Biochemist: Which surface does this nanobody cover on its target, a bacterial YdhG-like domain-containing protein?

The target sequence is: MAKRRKPWVHTPPKPAKPTVPAALRKDVEARARELVESVLKPLHVKPPPDDEGFNYIVDIGTKWYRSYFYLFATYRSPGPTALSPSFEAKFARMEYTGANRFNLAFMRHTGQWVELYSDLTVDQCLQAIKDHPSFIP

The starting nanobody is: EVQLVESGGGLVQPGRSLTLSCAASGFISRRDVDGWYRQAPGKQRELVAAIRGRNPHYADSVKGRFTISRDNAKNSIYLQMNSLRPEDTALYYCARMQFTDGGKEVVWGQGTQVTVSS

Computed backbone of the complex, before any changes:
């Protein structure tokens, strides 16, 4: 079966990625910071172990980049073969999709983002980051 | 391969106590994070308590009533639940975030039912 050649097709512009409203940006930052300070840091940021040169978490932060909101952990790398004394690793990503809704992904061990949930509110995203072990840094 | 098996669930009256146990098979690392999670009917699964190294953390709803502990020699994780309330009724899961050569992976237990009822 021969493919048909289209003479000319007006391709509508791709929808622009929604811009995160300034008020929502601040609200997400504030609520995520509370989760980080009250739950994530107390559990995951601890004094370095005395034995072994294993990587350990020294800080947890958040960051907007365009329509993406990230949570990341900063690790110290004390081992003799480490490429750097520390590194950052993103472990959760909220993608704004408009209307105060987000798609939520975690970082797979392969370095790929895996979308776990779609069309969540901010509260649902933060609850999942707190309660689903795939988001443990 | 790590497997997690919970035990100790049951039916108890309000104000009583239960101890949940989670037996793990395989090697334990000091980097692993162990936790207890629960899911009541019609609700999302929620964190109850977690432990990383010797550093525990508790959900606000259970602070002062529940205690998580880990026995590395027995490769076991425990949840001591005191002053139980009907709202603690749920299916309780043990989970381990473990670090392997391939990175970090989650292992879940099958769950044990806790029912707090008069």

Structural biologist: It covers two neighbouring patches: a helix carrying the target's V39, L43 and H44, and the C-terminal stretch from D131 to P137. Numbering runs sequentially along each chain, not by an antibody scheme. All structures and changes in binding here are predictions, not measurements.

Biochemist: What does M to E at position 97 of the binder do?

Structural biologist: M97, in CDR3, rests against the target's S134 and I136. The substitution is predicted to be very harmful. The design has no reliable placement on the target, but a likely problem is the cost of burying a charge beside the hydrophobic I136.

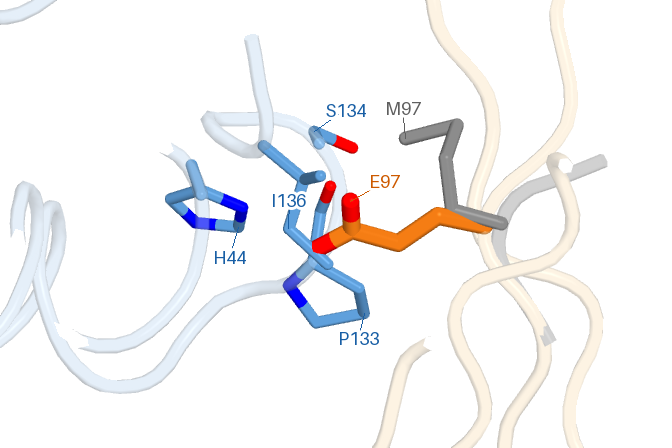
M to E at position 97 is overlaid on the earlier pose, with the old side chain gray, the new one orange, and target H44, P133, S134 and I136 blue. Only one of the repeated predictions is pictured each time, with dashes for its possible hydrogen bonds; the text follows the consensus of the predictions, so the two can differ.

Biochemist: And V to I at position 33?

Structural biologist: V33, in CDR1, also touches the target's I136. Isoleucine is expected to hurt badly, and no convincing complex emerges. Since it is hydrophobic like valine and only one carbon larger, space may be tight here.

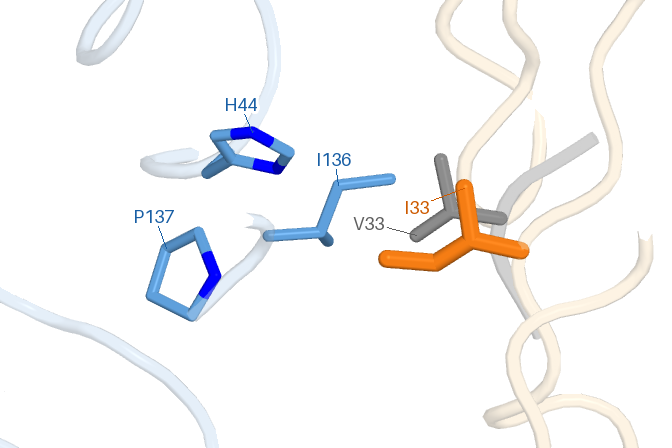
V to I at position 33 is shown with target H44, I136 and P137.

Biochemist: What about R to I at position 31?

Structural biologist: R31, in CDR1, lies against the target's F54. This is predicted to be harmful. The new contacts are uncertain, though a short, branched side chain may fail to reach the ring as arginine does.

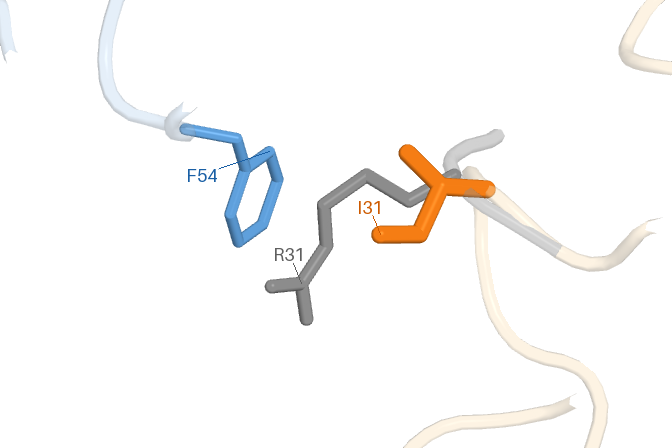
R to I at position 31 appears beside target F54.

Biochemist: How does R to F at position 52 fare?

Structural biologist: R52, in CDR2, presses against the target's H44 and hydrogen-bonds to it and to the P137 backbone, while sitting near the like charge of K46. Phenylalanine is expected to hurt greatly, and the binder's position becomes uncertain. Losing those hydrogen bonds probably outweighs any relief from repulsion.

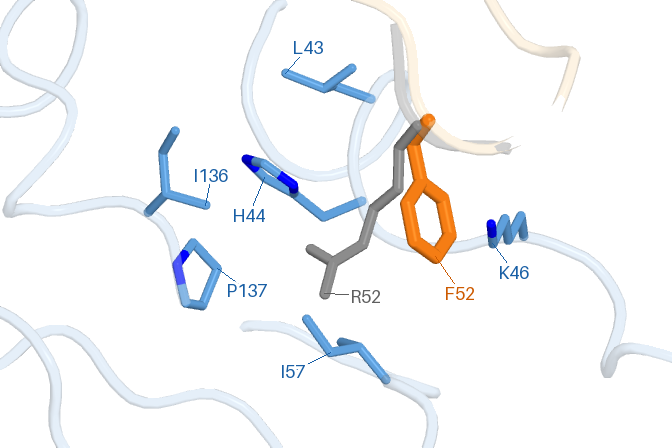
R to F at position 52 is overlaid on the earlier pose near target H44, K46 and P137.

Biochemist: What happens with R to S at position 31?

Structural biologist: This again replaces the arginine lying on the target's F54, and it is predicted to be harmful. There is no dependable pose to inspect. Serine and isoleucine differ in polarity, but both lack arginine's length and charge, either of which may matter beside an aromatic ring.

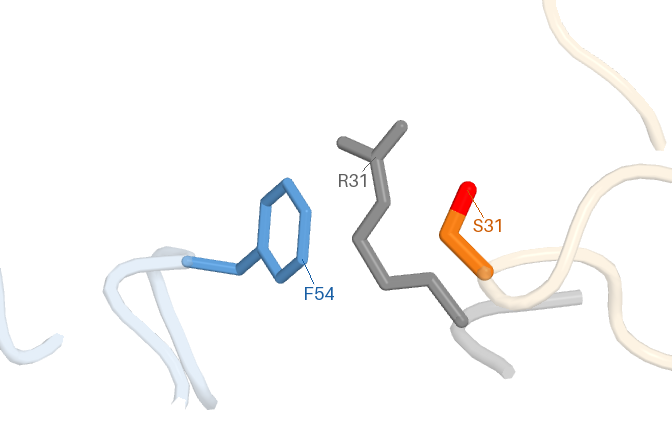
R to S at position 31 is drawn with target F54.

Biochemist: And R to L at position 52?

Structural biologist: The arginine links the target's H44 and P137. Leucine is predicted to be very harmful, with no clear binding arrangement. Like phenylalanine, its side chain cannot donate hydrogen bonds, which this site seems to need.

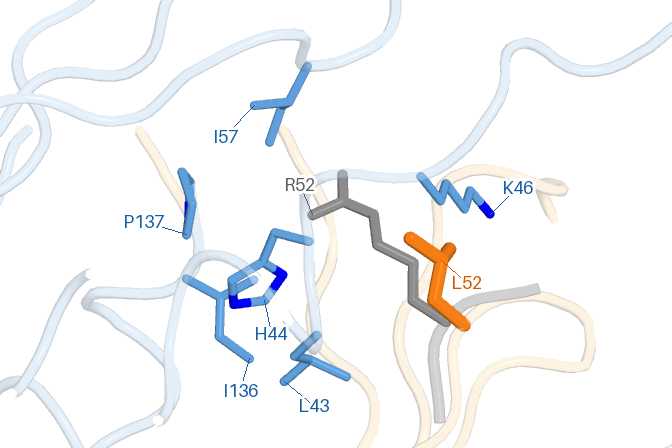
R to L at position 52 is overlaid on the earlier pose among target H44, K46 and P137.

Biochemist: What about R to F at position 30 together with V to L at position 33?

Structural biologist: In CDR1, R30 only grazes the target's D51 and E52, while V33 meets I136. The pair is expected to hurt severely, and the complex is poorly defined. Leucine may fit badly, or removing a positive charge near acidic residues may be costly; this design cannot separate the two. The start remains the running best.

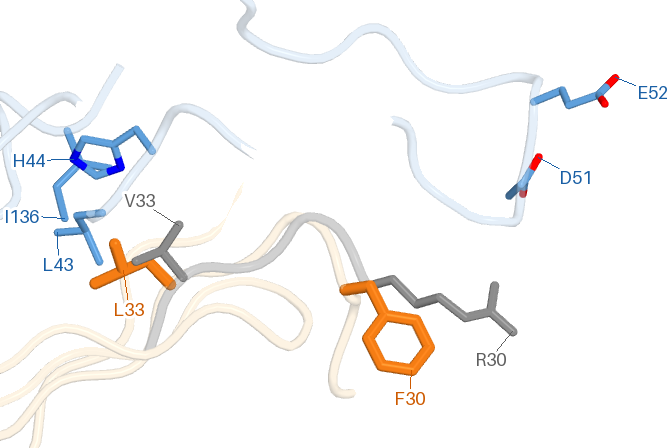
R to F at position 30 and V to L at position 33 are shown with target D51, E52 and I136.

Biochemist: And M to V at position 97 together with F to W at position 99?

Structural biologist: In CDR3, M97 contacts the target's S134 and I136, and F99 just brushes P137. The pair is predicted to be very helpful and becomes the running best. V97 now sits against the target's P133 and I136, and W99 against P137. Elsewhere, the binder's N55 trades its hydrogen bond to the target's L43 backbone for packing against that residue, and the binder's Y37 loses contact with target D131. Compact valine and a broader aromatic ring plausibly suit these nonpolar prolines, but neither substitution can take the credit alone.

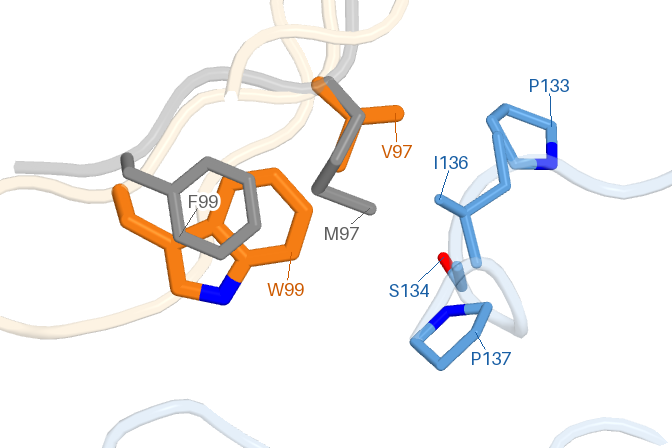
M to V at position 97 and F to W at position 99 appear with target P133, S134, I136 and P137.

Biochemist: With those carried forward, what does H to Y at position 57 do?

Structural biologist: H57, in CDR2, leans on the target's V39 and L43. Tyrosine is expected to help, and it joins the running best. It touches the same residues, so the contacts alone don't explain the gain; its larger ring may cover that hydrophobic helix face better.

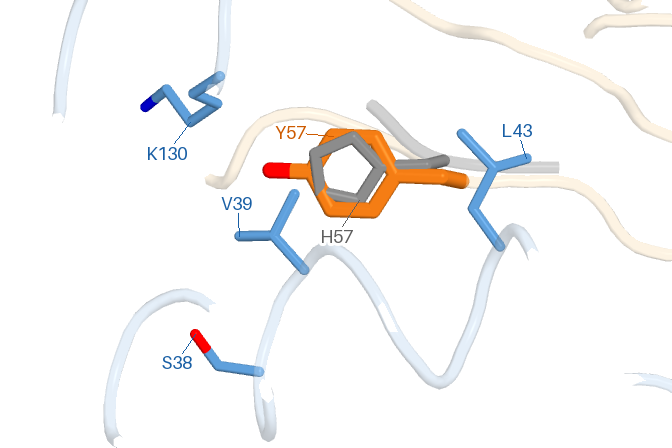
H to Y at position 57 is shown with target S38, V39, L43 and K130.

Biochemist: How about Y to K at position 57?

Structural biologist: Y57 covers the target's V39 and L43. Lysine is predicted to be strongly harmful. It keeps both contacts and adds a hydrogen bond to the target's K130 backbone. However, the binder's L47 loses its backbone hydrogen bond to target D131, and the binder's A50 comes away from target L43. A flexible, charged chain probably seats this region less well than either ring, so an added hydrogen bond need not mean a better design.

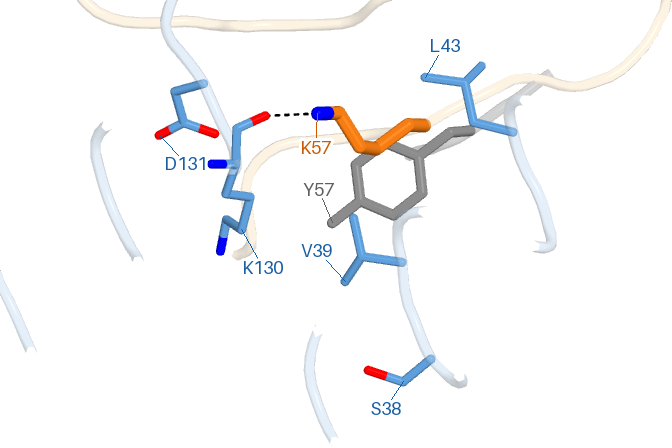
Y to K at position 57 is drawn with target V39, L43, K130 and D131.

Biochemist: What of V to Y at position 106?

Structural biologist: V106, in CDR3, sits against the target's P133. Tyrosine is expected to hurt a great deal. No trustworthy pose results, so crowding by the much larger ring is only a plausible explanation.

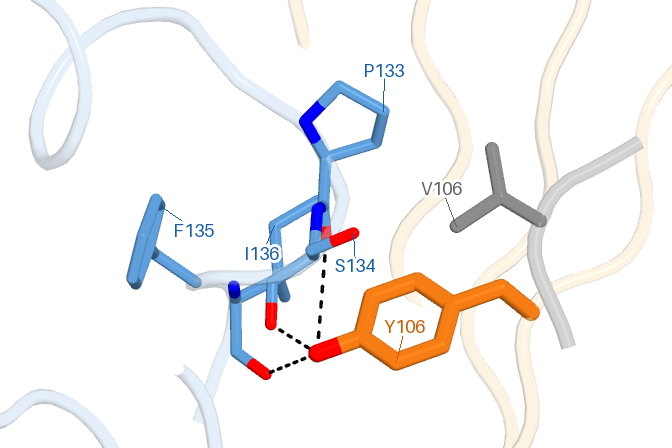
V to Y at position 106 appears with target P133, S134, F135 and I136.

Biochemist: What does V to I at position 33 do in the present running best?

Structural biologist: V33 still touches the target's I136. The substitution is predicted to be harmful, though less so than in the starting design. This time isoleucine is modelled against I136, so no lost contact accounts for the result. Its extra bulk may simply fit less comfortably.

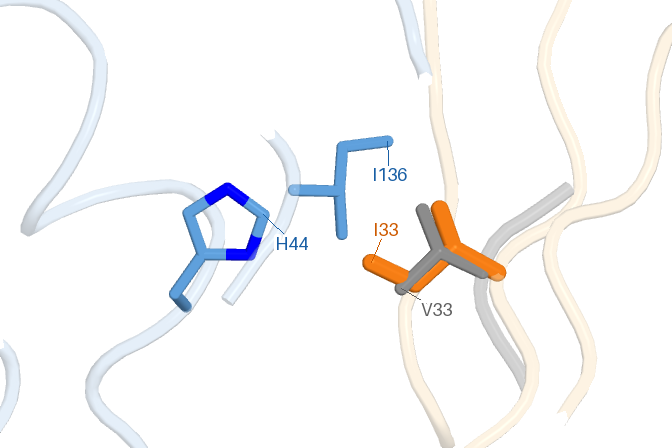
V to I at position 33 is shown beside target H44 and I136.

Biochemist: And V to F at position 33 together with R to F at position 52?

Structural biologist: V33 meets the target's I136. In the running best, R52 lies against the target's H44 and K46, hydrogen-bonds to H44 and the P137 backbone, and bonds through its own backbone to K46. The pair is predicted to be very harmful. F33 reaches the target's L43, H44 and I136, but F52 only skims H44, and the binder's A50 loses target L43. Extra hydrophobic contact apparently cannot replace arginine's bonds, although either substitution may contribute to the loss.

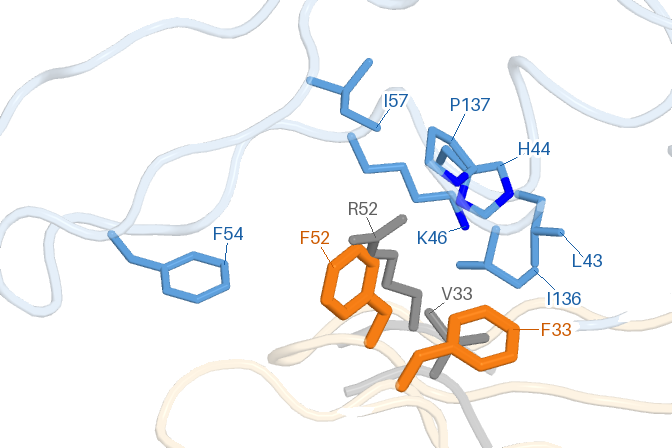
V to F at position 33 and R to F at position 52 are drawn with target L43, H44, K46, I136 and P137.

Biochemist: How does R to W at position 52 fare?

Structural biologist: Arginine here engages the target's H44, K46 and P137. Tryptophan is expected to hurt badly, leaving no credible pose. It can donate a hydrogen bond, but its rigid ring presumably cannot mimic arginine's reach and multiple donors.

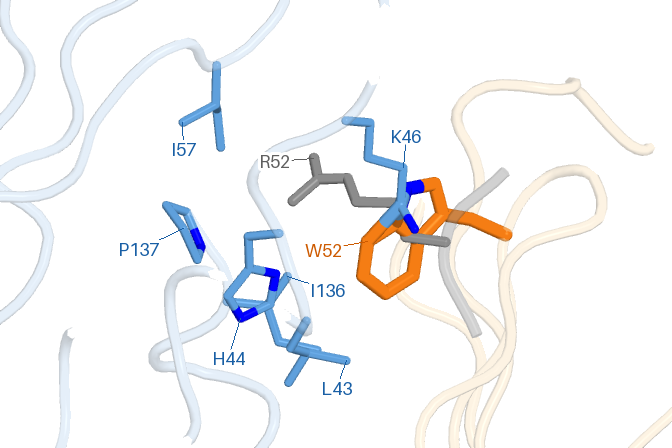
R to W at position 52 appears among target H44, K46 and P137.

Biochemist: What about P to T at position 56?

Structural biologist: P56, in CDR2, makes no consistent contact with the target. Threonine is predicted to be helpful and enters the running best. It only brushes the target's L43, but the binder's neighbouring N55 regains its hydrogen bond to the L43 backbone. Removing proline's constraint may let the loop settle more favorably.

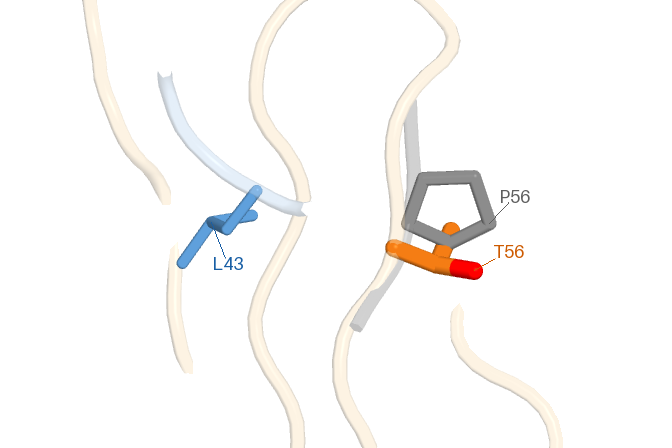
P to T at position 56 is shown with target L43.

Biochemist: Which design comes out best overall?

Structural biologist: The one combining T56, Y57, V97 and W99. Together these substitutions are expected to help greatly relative to the start, and the interface is predicted with confidence.

Its sequence is: EVQLVESGGGLVQPGRSLTLSCAASGFISRRDVDGWYRQAPGKQRELVAAIRGRNTYYADSVKGRFTISRDNAKNSIYLQMNSLRPEDTALYYCARVQWTDGGKEVVWGQGTQVTVSS

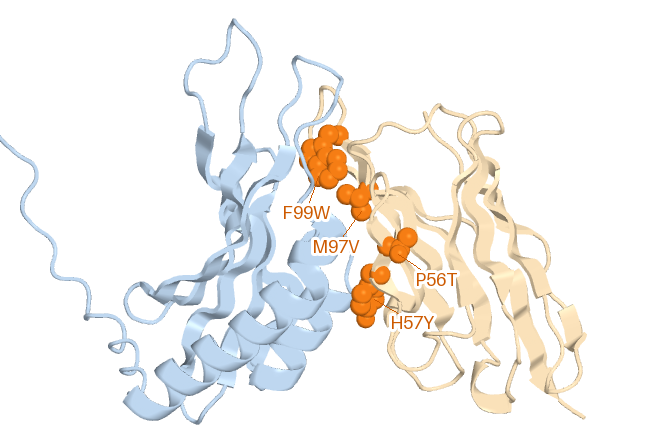
The whole final complex has the target in pale blue and the binder in pale orange, with side chains that differ from the start as orange spheres.

Biochemist: So what does this target want from a binder?

Structural biologist: The predictions favor closely fitted nonpolar contacts on both patches. At the target's C-terminus, P133 is covered by the binder's V97 and V106 and framework Y37 and W108, I136 by V33 and V97, and P137 by W99. Valine at 97 and tryptophan at 99 are supported only as a pair. On the target's helix, V39 and L43 suit a ring at binder position 57, preferably tyrosine, with A50 alongside and threonine rather than proline at 56.

They also favor keeping the binder's polar links: R52 to target H44 and P137, N55 to the backbone around target L43, K104 to the C-terminal backbone, and the L47 backbone to target D131. Arginine is preferred to isoleucine or serine at 31, although its contact with target F54 is not evident in the final complex. The things to avoid in the binder are hydrophobic replacements at 52, side chains larger than valine at 33, tyrosine at 106, and charges against the hydrophobic patches, such as glutamate at 97 or lysine at 57.